The binder, a nanobody, covers a surface of the bacterial UPF0235 protein J4N63_11135 made of β-strands, an adjoining loop and one side of a helix. Hydrophobic side chains gather where strands and helix meet, with charged residues around them. All structures and binding effects described here are computed, and none has been measured.

Target sequence: MAQKTQKIRITARLQPRASRDELPGRNDEGTMRARVKAAPADGAANAALLKLLARRLGIAKSKVSLVSGARARNKIVEIEGVTEAVIRKIIRHEGRLK

Starting nanobody: EVQLLESGGGEVQPGGSLRLSCAASGFTLGSYLMSWYRQAPGKQREWVSVIFSDGNTNYAESVKGRFTISRDNAKNTLYLQMSSLRAEDTAVYYCVRPSDPFFINPNGPGSYWGQGTLVTVKP

Predicted starting complex, target first:
Amino acid sequence: MAQKTQKIRITARLQPRASRDELPGRNDEGTMRARVKAAPADGAANAALLKLLARRLGIAKSKVSLVSGARARNKIVEIEGVTEAVIRKIIRHEGRLK
Amino acid sequence: EVQLLESGGGEVQPGGSLRLSCAASGFTLGSYLMSWYRQAPGKQREWVSVIFSDGNTNYAESVKGRFTISRDNAKNTLYLQMSSLRAEDTAVYYCVRPSDPFFINPNGPGSYWGQGTLVTVKP
């Protein structure tokens, strides 16, 4: 079934210098937590985040991009080539929503 | 009952400035991720900016450097300061509390939207 590619934007809160790359779930606000081993130096932690998301979603890294938040802990990431339903199913976001 | 009421729209010349306000009731605004969206005639709704509960902000590339999202928690009010306005900024602007802050594209039911305030940038 051919369907037009849709660009989906998600929020993430990035923690650099973690013990491993992981998506442990949502924070209390409902934003996806992301932890990466990479240092917070310009670009390194952001690149690790995008790579982690692409790997978890099974899509090319070129389909995951940082829209906003290059120097902020809270990031806006854009994802192409998968639906919201697929993203919800694959990216674990167990947490308490308010 | 959650309510969001935008104001501050109007006509402005290119290069001009406007400040939009969104009075929130029925919840503590500072405890939630809040967003601005806009919809130009004939176009889909477009994300503009977000402020997280911790105060961090993000912007669409098209408005970065020109627009500033902020809030006043004592007044339970969200703001969008717009400067260097261009014709392409003409749209109805909406204050939004997303039902699921994970997706800033408001595709799910249960998001709270204001009625919108019109910004017209004259050619």

Numbering is sequential along each chain and follows no antibody scheme. In the starting model, the binder's CDR3 pairs with the target strand carrying R9 and T11, while CDR2 reaches target R13, E29, S68 and N74. Each round is compared with the reference, the best design so far, which is initially this nanobody.

## Round 1: positions 54 and 100

Mutating D to Q at position 54 and D to T at position 100 is expected to reduce affinity. In the reference, binder D54 forms a salt bridge with target R13 and hydrogen-bonds to N74, while binder D100 pairs with target R26 and R88. The variant cannot be placed reliably. Losing charges that complement three arginines is a plausible cause, though the two mutations cannot be judged separately.

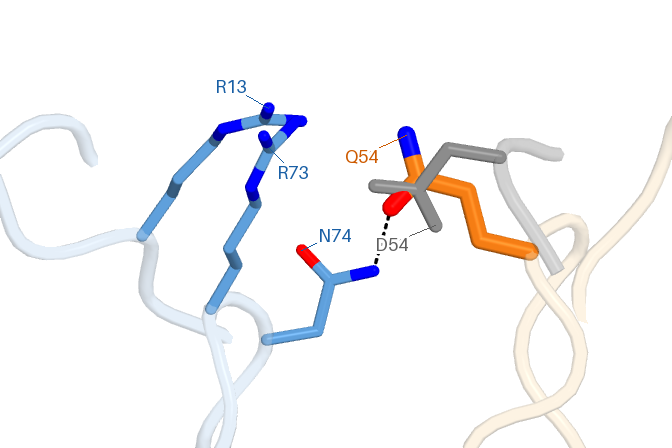
D to Q at position 54 beside target R13, R73 and N74, with the old side chain gray, the new one orange and target residues blue. Each close-up shows one of several predicted models, with close polar atoms joined by dashes; the text follows the consensus of the predictions, so the two can differ.

## Round 2: positions 56 and 59

With N to F at position 56 and Y to F at position 59, predicted affinity falls. Both sit in CDR2, where N56 only grazes target R73 and N74, and the Y59 backbone hydrogen-bonds to target S68. The variant has no dependable pose. Phenylalanine may suit the polar surroundings of position 56 poorly, but either mutation could be responsible.

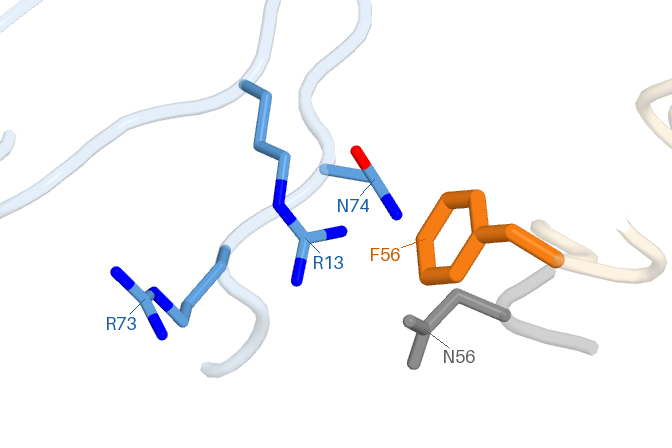
N to F at position 56, with target R13, R73 and N74.

## Round 3: position 54

Changing D to E at position 54 leaves predicted affinity about the same, so the reference stays. Glutamate keeps the salt bridge to target R13 and the hydrogen bond to N74, but also comes near the like charge of target E29. The site appears to accommodate either acid.

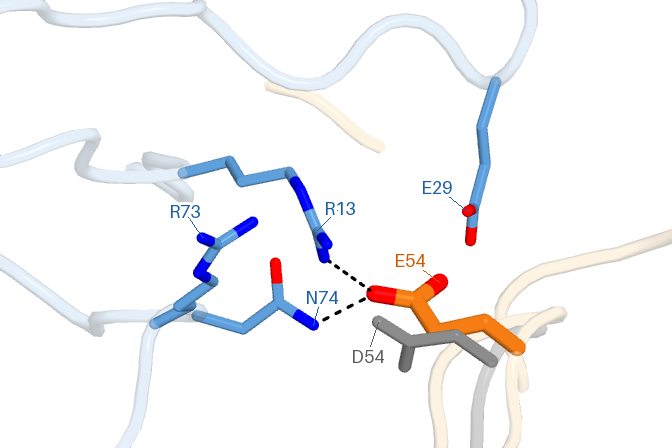
D to E at position 54, with target R13, E29, R73 and N74.

## Round 4: position 59

With Y to H at position 59, the nanobody is about as likely to bind, by the model, and tyrosine is kept. The backbone hydrogen bond to target S68 gives way to a glancing contact, which suggests that neither this bond nor the tyrosine ring contributes much.

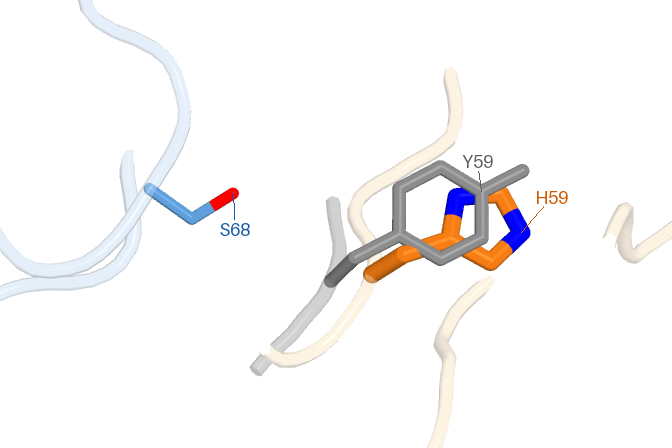
Y to H at position 59, beside target S68.

## Round 5: position 103

Predicted affinity falls on mutating F to S at position 103. This CDR3 ring lies between strand and helix, against target I8, I10, E84, I87 and R88. The model finds no trustworthy placement for the variant, but a small, polar serine would presumably leave much of that hydrophobic patch uncovered.

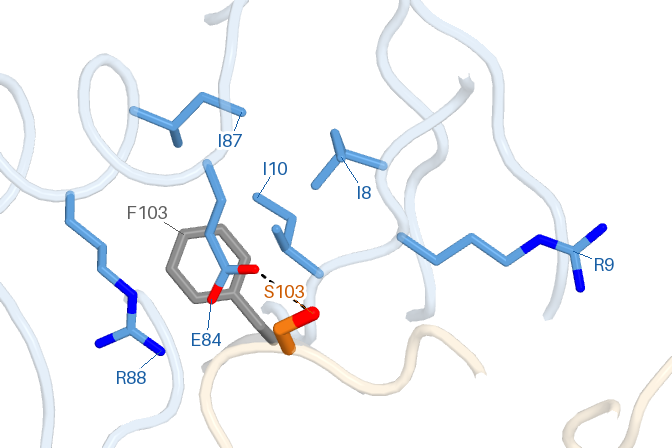
F to S at position 103, with target I8, R9, I10, E84, I87 and R88.

## Round 6: position 102

Mutating F to L at position 102 is expected to enhance affinity greatly, and the variant becomes the reference. Leucine keeps the packing against target I10, R26 and M32 and the main-chain hydrogen bond with T11, giving up the contact with I87. Elsewhere, binder F52 gains contacts with target E29 and T31, and binder P101 with target E29. The smaller side chain may let the nanobody settle closer to the target loop.

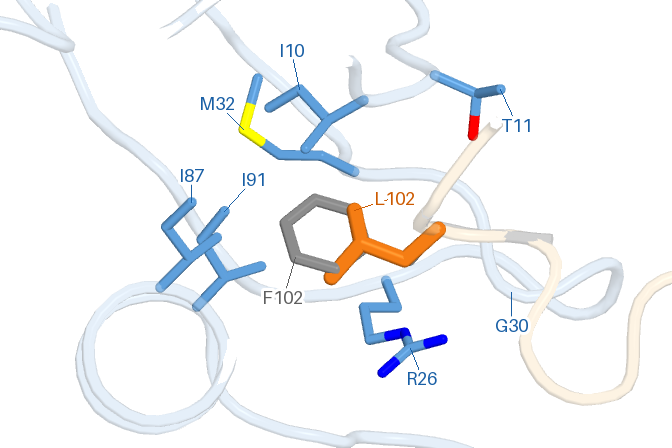
F to L at position 102, with target residues including I10, T11, R26, M32 and I87.

## Round 7: position 58

N to Q at position 58 makes little difference to predicted affinity and is not carried forward. Both amides hydrogen-bond to target S68 and the N74 backbone, and both rest against S68 and I76. Glutamine also reaches the backbone of target G69, but that extra hydrogen bond brings no evident benefit.

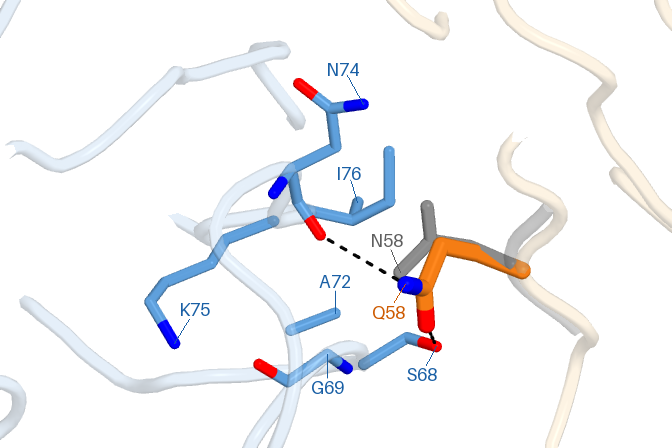
N to Q at position 58, with target residues including S68, G69, N74 and I76.

## Round 8: positions 54 and 104

When D to E at position 54 is combined with I to L at position 104, predicted affinity rises, and both mutations enter the reference. Like isoleucine, binder L104 pairs its backbone with target R9 and lies against R9, T11 and I76. Binder E54 here lacks the aspartate's links to target R13 and N74 and sits near E29, so the contacts do not explain the gain. The neutral result of round 3 points toward position 104, but it comes from a different background.

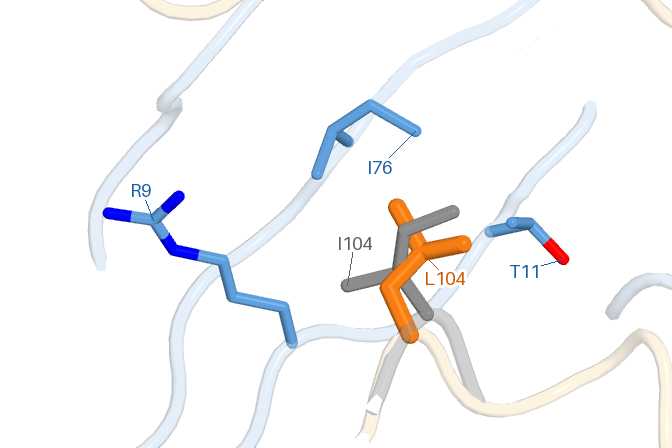
I to L at position 104, with target R9, T11 and I76.

## Round 9: positions 58 and 104

N to L at position 58 together with L to F at position 104 makes the nanobody less likely to bind, by the model. Binder L58 touches target S68, N74, K75 and I76 but cannot make the asparagine's hydrogen bonds. Binder F104 keeps the leucine's neighbours yet loses the main-chain bond with target R9, perhaps because the ring displaces the backbone. Either loss could account for the result.

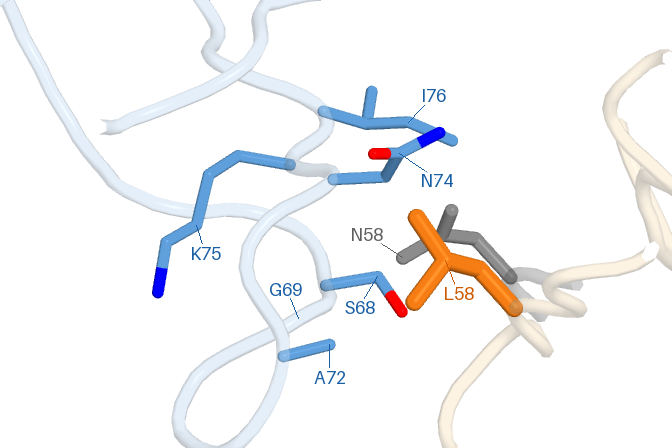
N to L at position 58, with target residues including S68, N74, K75 and I76.

## Round 10: position 111

Predicted affinity holds steady with S to D at position 111, and serine stays. Neither residue makes a lasting contact with the target from this part of CDR3. Binder N105 picks up contacts with target I8 and the R9 backbone, without apparent advantage.

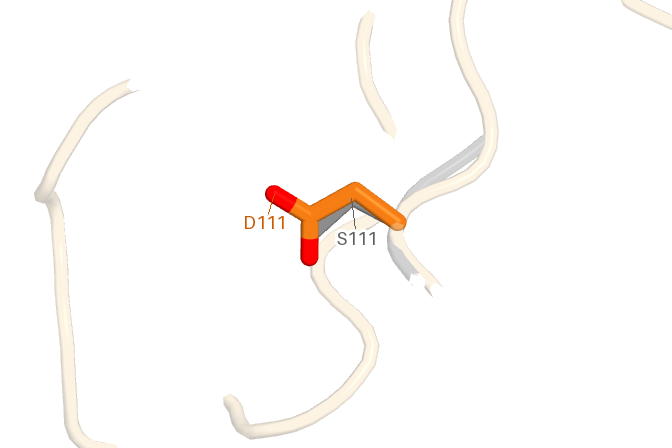
S to D at position 111, with no target residue near enough to draw.

## Round 11: position 52

On mutating F to T at position 52, predicted affinity falls sharply. The CDR2 ring spans target T11, E29, T31 and N74, whereas threonine reaches only E29, albeit with a hydrogen bond. Binder L33 also loses its hold on target E29, and binder N58 its packing against target S68. A new contact between binder P101 and target G30 does not make up for this. The broad ring seems to help seat its neighbours.

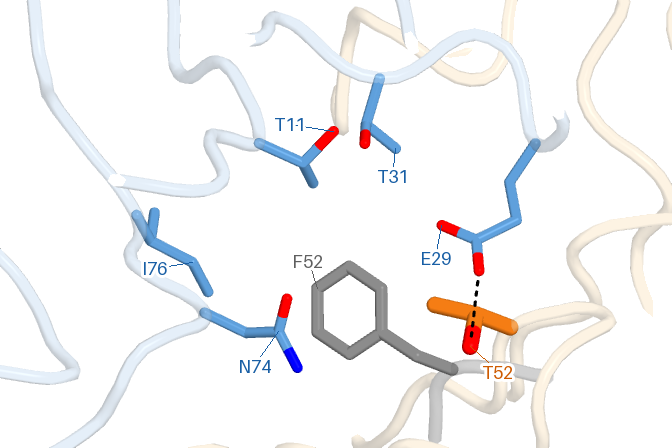
F to T at position 52, with target T11, E29, T31, N74 and I76.

## Round 12: position 103

F to D at position 103 leaves the nanobody far less likely to bind, by the model. No reliable pose emerges, so the explanation rests on the ring's old surroundings. Aspartate would give up the packing against target I8, I10 and I87 and bring a charge to that hydrophobic patch, close to the acidic E84. Together with the serine variant, this argues for a large nonpolar side chain.

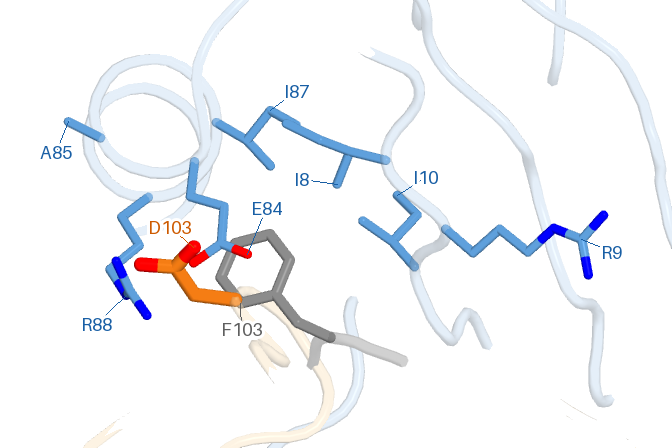
F to D at position 103, laid onto the reference pose, with target residues including I8, I10, E84, I87 and R88.

## Round 13: position 33

Mutating L to Y at position 33, in CDR1, is expected to reduce affinity greatly. Tyrosine keeps the leucine's packing and backbone hydrogen bond with target E29 and extends to T11 and T31. Binder W47, S53 and P101 gain contacts too. However, binder L104 loses target T11, binder N58 loses target I76, and binder Y59 loses its bond to target S68. The larger ring probably crowds the interface and shifts the existing fit.

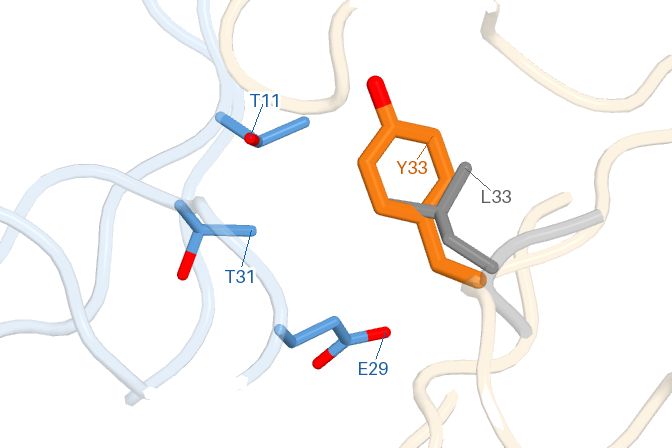
L to Y at position 33, with target T11, E29 and T31.

## Round 14: position 100

With D to G at position 100, predicted affinity falls steeply. The salt bridges to target R26 and R88 vanish, and glycine makes no persistent contact in their place. Binder P101 gains target G30, but binder L33 and F52 lose target E29 and T31, respectively. The aspartate probably anchors CDR3 between the target's loop and helix, and glycine's flexibility may add to the cost.

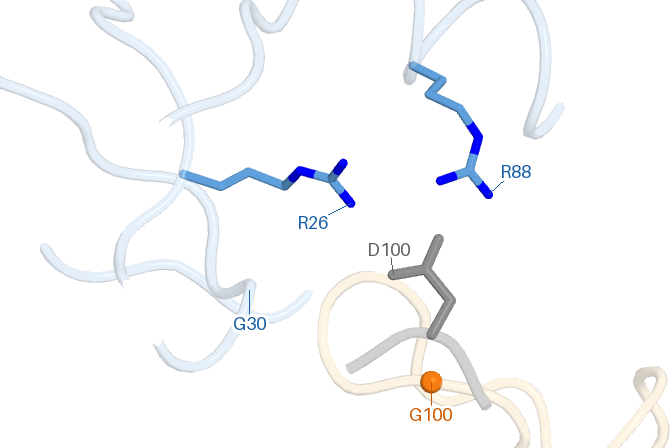
D to G at position 100, with target R26, G30 and R88.

## Round 15: position 59

Y to R at position 59 is expected to leave affinity essentially unchanged, and it is not adopted. Like histidine, arginine merely brushes target S68 where tyrosine makes a backbone hydrogen bond. That such different side chains fare alike suggests a tolerant position.

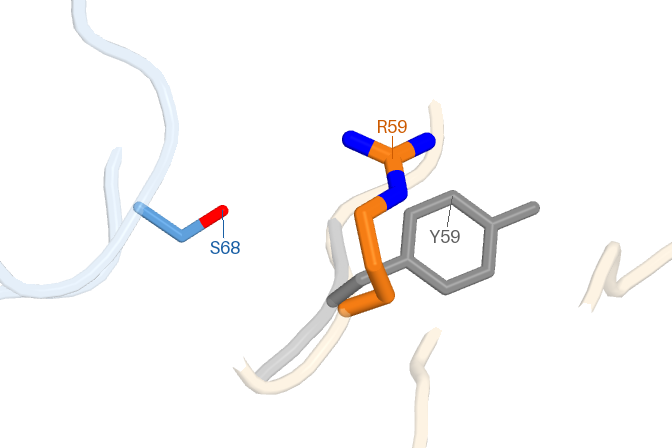
Y to R at position 59, beside target S68.

## Round 16: position 108

G to S at position 108 makes the nanobody more likely to bind, by the model, and the variant becomes the reference. Neither residue touches the target consistently, so direct contacts offer no explanation. Serine might restrict CDR3 to shapes that suit binding, but that is conjecture.

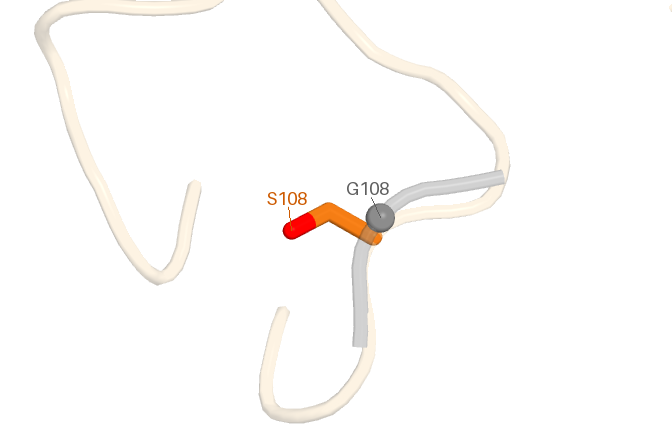
G to S at position 108, with no target residue near enough to draw.

## What the predictions favor

The best design of the series is the round 16 variant, which is far more likely to bind than the starting nanobody, by the model. It carries D to E at position 54, F to L at position 102, I to L at position 104 and G to S at position 108.

Final nanobody: EVQLLESGGGEVQPGGSLRLSCAASGFTLGSYLMSWYRQAPGKQREWVSVIFSEGNTNYAESVKGRFTISRDNAKNTLYLQMSSLRAEDTAVYYCVRPSDPLFLNPNSPGSYWGQGTLVTVKP

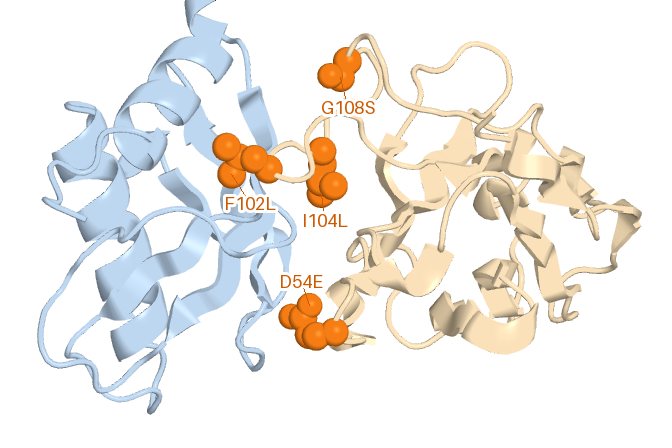
The whole final complex, with the target pale blue, the binder pale orange and side chains that differ from the start as orange spheres.

The predictions favor a CDR3 whose backbone pairs with target R9 and T11 and whose hydrophobic side chains fit the surface alongside. That means leucine in preference to phenylalanine at binder position 102, a large nonpolar residue such as phenylalanine at 103, and an aliphatic one at 104, where the evidence comes only from paired mutations. Aspartate at 100 complements target R26 and R88, and serine is preferred to glycine at 108, away from the contact surface.

In CDR2, the model favors a broad ring at position 52 and accepts either acid at 54, where the final glutamate again reaches target R13 and N74. Either amide serves at binder position 58, hydrogen-bonding to target S68 and N74. Binder positions 59 and 111 tolerate the single mutations tried.

The predictions argue against small polar or acidic residues at 103, removing the charge at 100, shrinking the ring at 52, and replacing the leucine at 33 with something as bulky as tyrosine, even when that adds contacts.